Client: The target is an LPXTG cell wall anchor domain-containing protein from Oceanithermus, possibly just one domain of it: MRWAFLLALLLFPWALGHSGDLEVEDLRIRLTREGAFLEGRFYYPNGDDPLTLEVVATDRGEGVLEVRRSGVWEAVPAVRVRYGITNVGPSTELRIRLTGGPYRPGEEVPVTFLFPAGALHTVSARVVGTGLRTWTLFLAAGASLLALAAFKTRRRAGSG

The starting design is a nanobody: QWQLVESGGGLVQAGGSLRLSCTASGFTFPILAMGWYRQTAGNEREWVAFIFLMGNIRYADSVKGRFTISRDNAKNTVYLQMNSLKPEDTAVYYCAATLEPPGDTKLSSNYWGQGTPVTVSS

Here is the predicted structure of the unmutated complex.
């Protein structure tokens, strides 16, 4: 009796650890001037009822769920993830703004999604930035030329 | 070999308090988050409170202001202090933990304790 119960508990958590068939695809953390945002998509291929997403968290911050309403972003306490594909990002109808940090380009950051039905889903997200910006690279090149000129002047004066 | 062991459940009158403990052992890798769920007979589990690796905390609306989650890293233990208990808090309380998934987009495994029953009498 207790042995069968313990075996069921060991197997049962694995079965309960899934939010049905939901998959999280192409998950990234994009750094922008406005902050850090999750990008990616939820793929929910099988299910009649939407999944409710209430909490998003990383090891260093939390996700604020925002939906676009009448051209503005509004924070909401929960989002329904419907059957099919739901795209997430600042260029979609749903964005998730990450607080905290820092989030550094190239890092793999675990992101945890909490559903009220008792499941946690942790998915790694790669942090992507704007990298080398053309105007920033151009300004940096100008500053580097001035720094090189100043550096050469100092080296010629110092090394003799 | 890994275990999540809950304790501290029992019978208490409405308005009373209980403190639940969950001790983790046998894990060979960092736990990213630990939390508490509860389940009444015939219903799905519902989350109660979560504490994350950095110490950030989230509570379900139904328990905010009454329950407090905390961690003692020296003892590998997470606590749930439950104050101002109501009969609707009656449930089996389960400790749960999650880990970083191995470099893919699939969901990670959740780890569950055996549960500790809490009964709040009116």
């Amino acid at each position: 009796m207790r042995w069968a119960f313990l075996l069921a508990l060991l197997l049962f958590p694995w079965a309960l650890g899934h939010s049905g068939d939901l998959e999280v695809e192409d998950l990234r953390i994009r750094l922008t001037r406005e902050g850090a945002f999750l990008e990616g998509r939820f793929y929910y291929p099988n299910g009649d009822d939407p999944l409710t997403l209430e909490v998003v968290a990383t090891d260093r911050g939390e996700g604020v769920l925002e939906v676009r309403r009448s051209g503005v972003w509004e924070a909401v306490p929960a989002v329904r993830v419907r059957y099919g594909i739901t795209n997430v990002g600042p260029s979609t109808e749903l964005r998730i703004r990450l607080t905290g940090g820092p989030y550094r380009p190239g890092e793999e950051v675990p992101v945890t999604f909490l559903f009220p039905a008792g499941a946690l889903h942790t998915v790694s997200a790669r942090v992507v930035g704007t990298g080398l910006r053309t105007w920033t690279l151009f300004l940096a090149a100008g500053a580097s030329l001035l720094a090189l000129a100043a550096f050469k002047t100092r080296r010629r004066a110092g090394s003799g | 070999q890994w275990q999540l062991v809950e304790s501290g459940g029992g019978l208490v009158q409405a308005g009373g308090s209980l403190r639940l403990s969950c001790t983790a052992s046998g894990f060979t890798f960092p736990i990213l988050a630990m939390g508490w769920y509860r389940q009444t007979a015939g219903n799905e589990r519902e989350w109660v409170a979560f504490i994350f690796l950095m110490g950030n905390i989230r509570y379900a609306d139904s328990v905010k202001g009454r329950f407090t989650i905390s961690r003692d890293n020296a003892k590998n233990t997470v606590y749930l202090q439950m104050n101002s208990l109501k009969p609707e808090d009656t449930a089996v309380y389960y400790c749960a933990a999650t880990l970083e998934p191995p470099g893919d987009t699939k969901l990670s495994s959740n780890y569950w304790g055996q549960g500790t029953p809490v009964t709040v009498s009116s």

How does it sit on the target?

Consultant: Every structure and binding effect here is a model's prediction, with no experiment behind it. Residues are numbered sequentially along each chain, without an antibody scheme.

The nanobody lies mainly across the target's strands. In CDR3, Thr98 hydrogen-bonds to target Thr122 and Asn110 to the backbone of target Leu120, a residue they both rest against, as does Phe50 of CDR2. Leu32 of CDR1 meets target Pro110 and Thr122, while Arg58 of CDR2 forms a salt bridge with target Glu62. The framework contributes Tyr37, Trp47 and Trp112. This design is our template until a variant outranks it.

Client: Describe how the Asn110 to Phe variant binds compared with the template.

Consultant: It is predicted to bind more weakly. Asn110 hydrogen-bonds to the backbone of target Leu120, which a phenyl ring cannot do. That loss is a plausible cause, but the variant cannot be placed reliably, so its contacts are unknown.

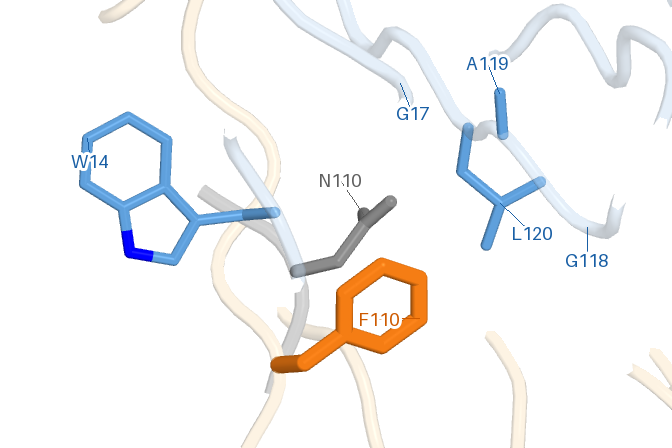
Asn110 to Phe, with the old side chain in gray, the new in orange, and target residues including Gly118, Ala119 and Leu120 in blue. Only one of the repeated predictions is pictured each time, with dashes for its possible hydrogen bonds; only those that persist from model to model count as bonds in the text.

Client: Does the Leu107 to Thr variant bind more tightly than the template?

Consultant: No, about as tightly, by prediction. Leu107 in CDR3 leans on target His121, whereas threonine only grazes target Thr122 and Val123. The leucine's contact seems to count for little, and the template stays as it is.

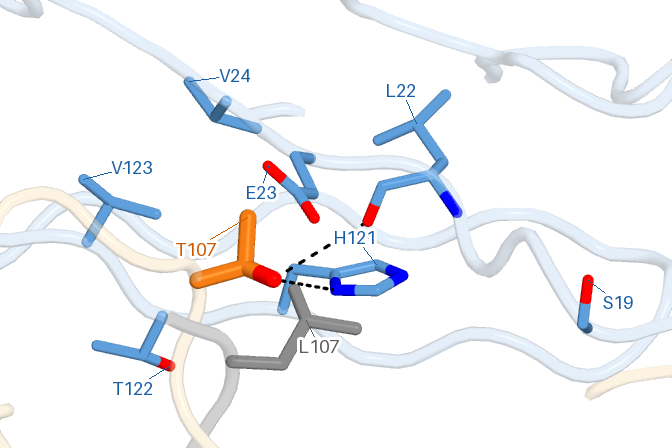
Leu107 to Thr, with target residues including His121, Thr122 and Val123.

Client: Would Thr98 to Val strengthen the binder's grip?

Consultant: No, it weakens the modelled grip, and no dependable pose emerges. Valine is nearly threonine's shape but has a methyl in place of the hydroxyl, which suggests that the hydrogen bond to target Thr122 matters beyond simply filling the space beside target Leu120.

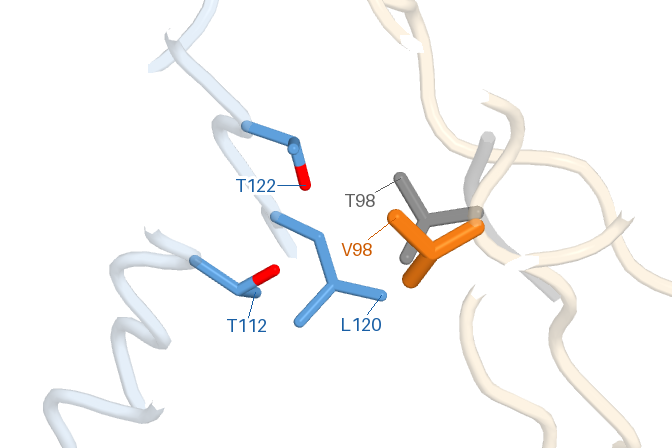
Thr98 to Val, with target Thr112, Leu120 and Thr122.

Client: Is Ile57 to His likely to strengthen binding?

Consultant: No, it is predicted to be roughly neutral. Ile57 in CDR2 has no lasting contact with the target, and histidine just brushes target Glu62. Binder Phe52 gains a contact with target Thr58, and binder Asn110 with target Ala119, but with no net benefit, so the swap is not kept.

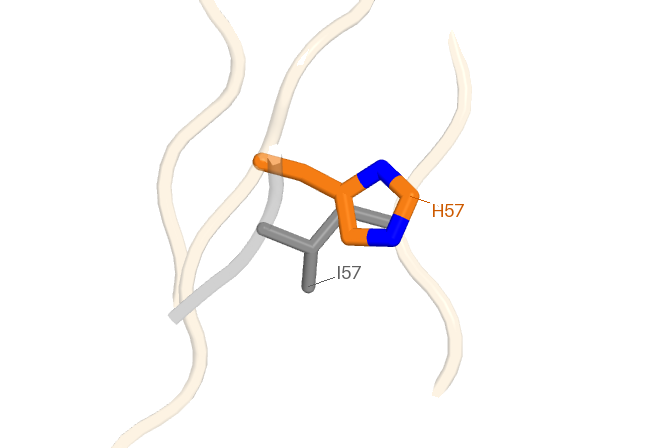
Ile57 to His, with no target residue near enough to be drawn.

Client: True or false: compared with the template, Ser109 to Glu changes binding very little.

Consultant: True, as computed. Neither side chain engages the target consistently from this CDR3 position, which probably explains why the charge is tolerated. Contacts appear elsewhere, from binder Tyr37 to target Ala119 and binder Tyr94 to target Trp14, without lifting the ranking. Serine stays.

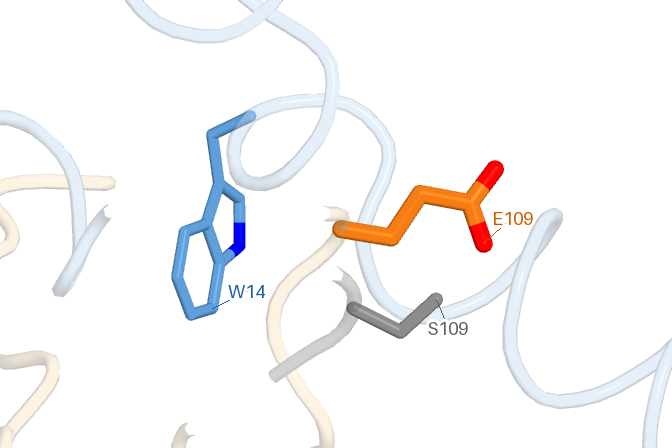
Ser109 to Glu, with target Trp14.

Client: How does the Leu32 to Tyr variant compare with the template?

Consultant: It is predicted to bind more tightly. Tyrosine keeps this CDR1 position's contacts with target Pro110 and Thr122, extends to target Thr58 and Asp59, and hydrogen-bonds to the backbone at both Asp59 and Pro110. Its long ring and polar tip appear to tie two stretches of the target together. This variant becomes the template.

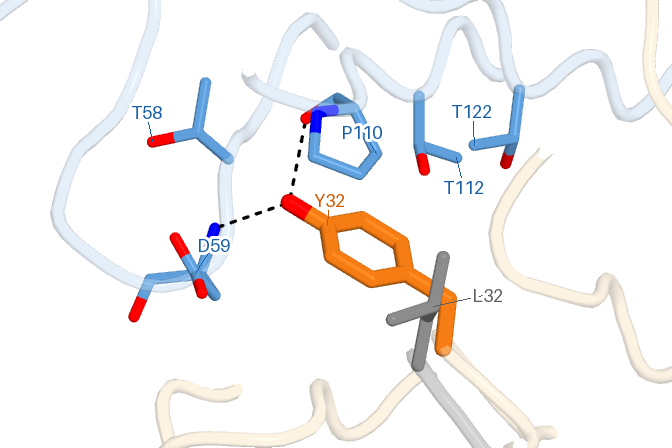
Leu32 to Tyr, with target residues including Thr58, Asp59, Pro110 and Thr122.

Client: Would Thr98 to Leu strengthen the new template's grip?

Consultant: No, the predicted grip is far weaker. Threonine fits against target Leu120 and Thr122 and hydrogen-bonds to the latter. Leucine lacks the hydroxyl and may also crowd the site, though there is no trustworthy structure to confirm that.

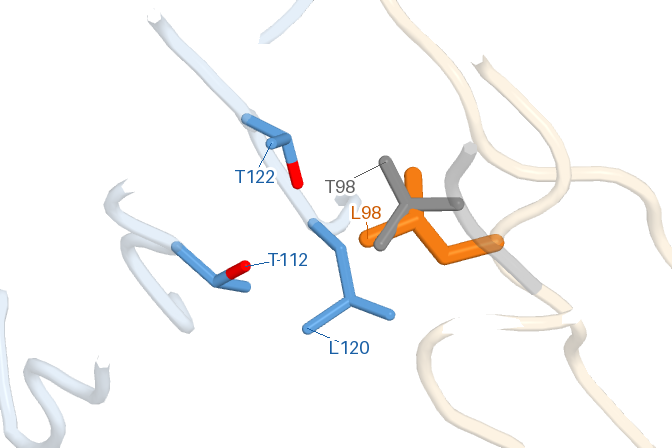
Thr98 to Leu, with target Thr112, Leu120 and Thr122.

Client: Is Met54 to Asp likely to strengthen binding?

Consultant: No, it is expected to weaken it. Met54 in CDR2 lies against target Asp59. Aspartate still touches that residue, but now two negative charges sit close together and presumably repel. Binder Tyr32 also loses its packing against target Asp59, and binder Pro101 its contact with target Pro110.

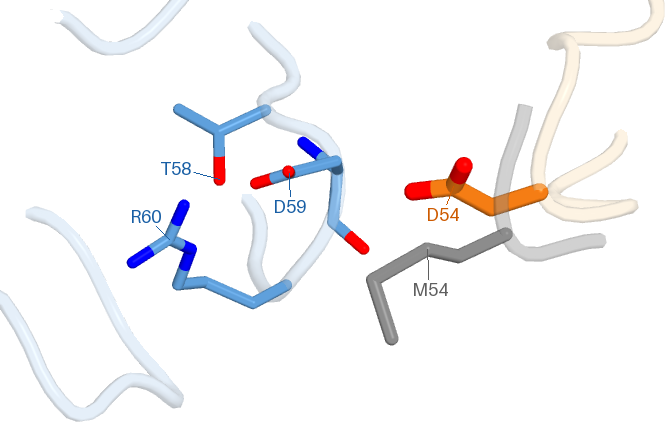
Met54 to Asp, with target Thr58, Asp59 and Arg60.

Client: True or false: Phe50 to Tyr makes little difference to binding.

Consultant: False; predicted binding deteriorates sharply. Phe50 in CDR2 nestles against target Leu114 and Leu120. The variant's placement is too uncertain to read, but an added hydroxyl on such a greasy patch may find neither room nor a hydrogen-bond partner.

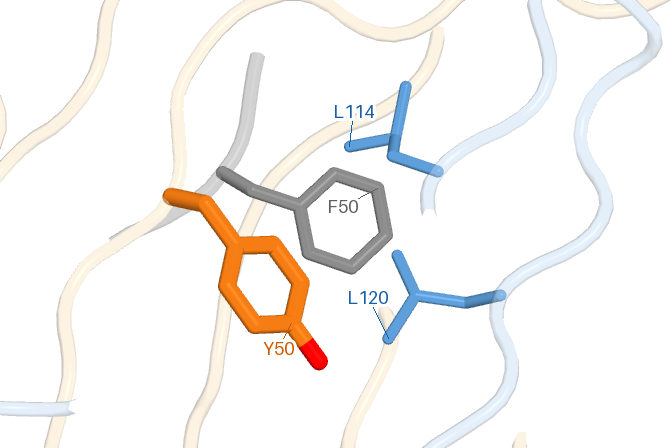
Phe50 to Tyr, with target Leu114 and Leu120.

Client: Describe how the Ala97 to Tyr variant binds relative to the template.

Consultant: More weakly, in the model. Ala97 in CDR3 only skims target Leu120, and tyrosine, for all its size, finds no consistent contact. The nanobody shifts, its Asn110 reaching target Ala119 while its Pro101 leaves target Pro110. The ring probably cannot fit without disturbing its neighbours.

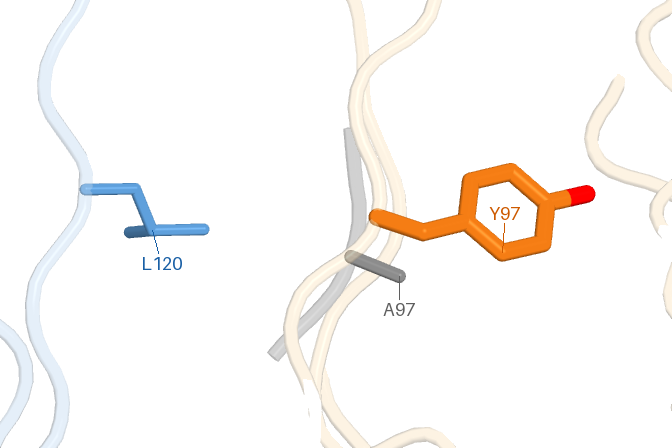
Ala97 to Tyr, with target Leu120.

Client: Does the Pro101 to Tyr variant bind more tightly than the template?

Consultant: No, less tightly, by prediction. Pro101 in CDR3 sits against target Pro110, Thr122, Val123 and Ser124, while tyrosine keeps only a faint touch on Ser124. Packing is also lost between binder Tyr32 and target Asp59, and between binder Arg45 and target Gly118. Proline's compact, rigid ring may both fit this surface and hold the loop in shape.

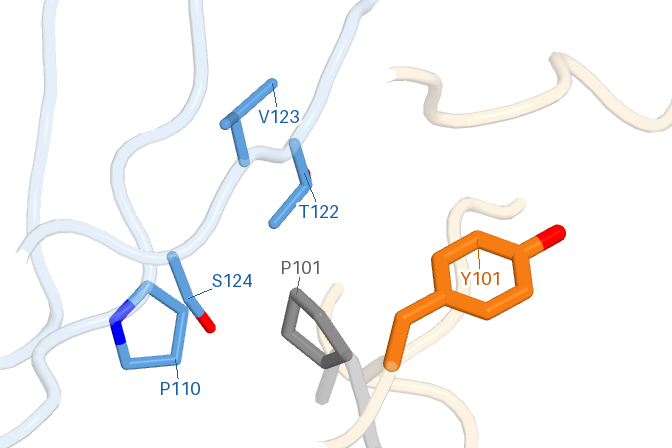
Pro101 to Tyr, with target Pro110, Thr122, Val123 and Ser124.

Client: Would Arg58 to Val strengthen the grip?

Consultant: Yes, it greatly strengthens predicted binding. Arginine at this CDR2 position touches target Val55 and forms the salt bridge with target Glu62. Valine merely rests against Glu62, but nearby binder Asn56 gains a hydrogen bond to the backbone of target Gly61. Perhaps a short, strand-favoring side chain lets CDR2 settle better, though the contacts alone don't explain so large a gain. Val58 joins Tyr32 in the template.

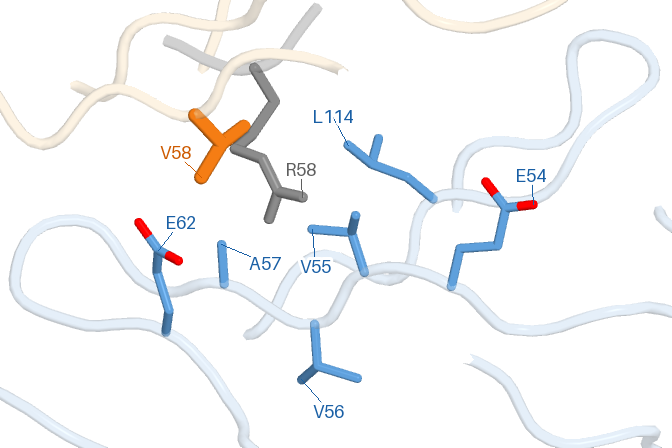
Arg58 to Val, with target residues including Val55, Ala57 and Glu62.

Client: Is Thr98 to Gly likely to strengthen binding?

Consultant: No, it is expected to weaken it greatly. Glycine gives up the hydrogen bond to target Thr122 and hardly reaches target Leu120. The nanobody moves: its Leu107 picks up target Leu22, Val24 and His121, but its Tyr32 loses target Thr58 and Asp59, including the backbone bond to Asp59. Threonine seems to help hold the wider interface in register.

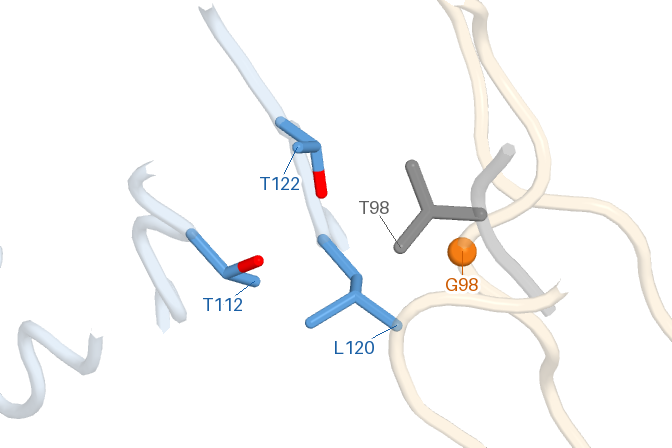
Thr98 to Gly, with target Thr112, Leu120 and Thr122.

Client: True or false: Thr98 to Met leaves binding much as it is in the template.

Consultant: False; computed binding falls a long way. Methionine keeps the contact with target Leu120 and reaches target Thr112, but loses target Thr122, hydrogen bond included. As the binder repositions, its Tyr32 parts from target Thr58 and its Tyr37 loses a bond to the backbone of target Ala119. Nonpolar contact apparently cannot replace threonine's small, polar fit.

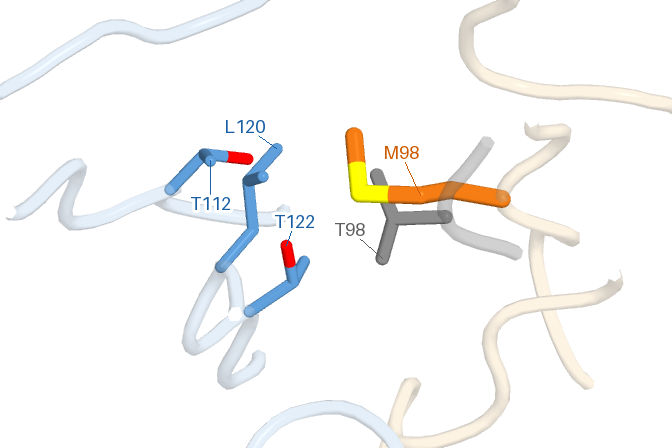
Thr98 to Met, with target Thr112, Leu120 and Thr122.

Client: How does the Tyr32 to Ile variant bind compared with the template?

Consultant: It is predicted to bind more weakly. Isoleucine retains only target Pro110, giving up target Thr58, Asp59 and Thr122 along with the backbone hydrogen bonds. Binder Asn56 also loses touch with target Asp59. Like the starting leucine, isoleucine lacks the reach and the hydroxyl that seem to suit this spot.

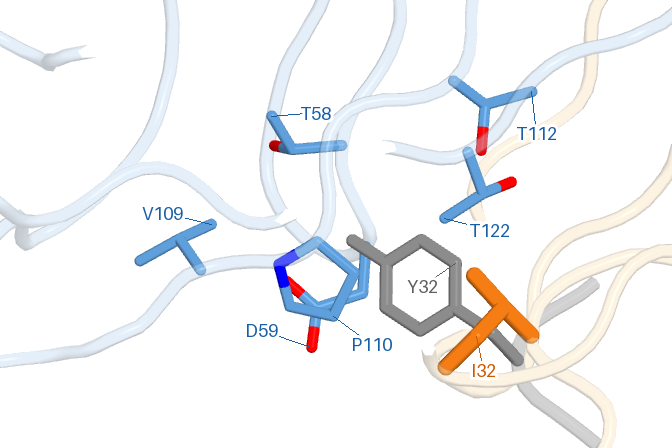
Tyr32 to Ile, with target residues including Thr58, Asp59, Pro110 and Thr122.

Client: Which design ranks highest overall?

Consultant: The one carrying Leu32 to Tyr and Arg58 to Val. It ranks far above the start, and its interface is predicted with moderate confidence. Its sequence is: QWQLVESGGGLVQAGGSLRLSCTASGFTFPIYAMGWYRQTAGNEREWVAFIFLMGNIVYADSVKGRFTISRDNAKNTVYLQMNSLKPEDTAVYYCAATLEPPGDTKLSSNYWGQGTPVTVSS

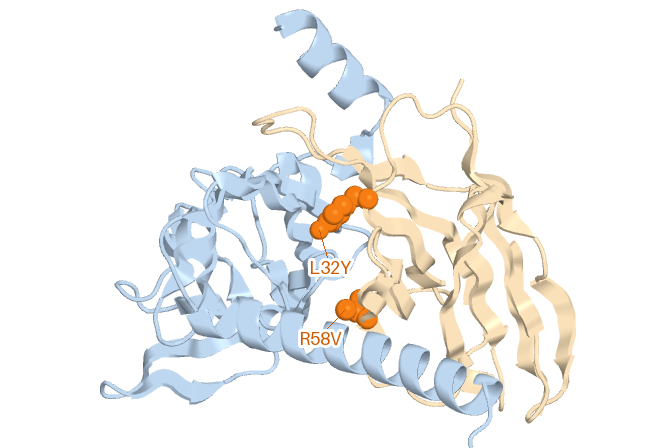
The whole final complex, with the target in pale blue, the binder in pale orange, and the changed side chains, Tyr32 and Val58, as orange spheres.

Client: So what does this target want from a binder?

Consultant: The predictions favor a close fit around target Leu114, Leu120 and Thr122. On the binder, that means a nonpolar ring at Phe50, a small hydroxyl-bearing side chain at Thr98, a compact proline at 101 and a hydrogen-bonding amide at Asn110. Toward the target's stretch from Thr58 to Glu62, they favor tyrosine at binder position 32, long enough to bond to the backbone, and valine over arginine at binder position 58, even at the cost of a salt bridge.

They disfavor replacing binder Thr98 with glycine or a nonpolar residue, putting tyrosine at binder positions 50, 97 or 101, and placing a negative charge at binder position 54 beside target Asp59. Binder positions 57, 107 and 109 look more forgiving, though that rests on a single swap at each.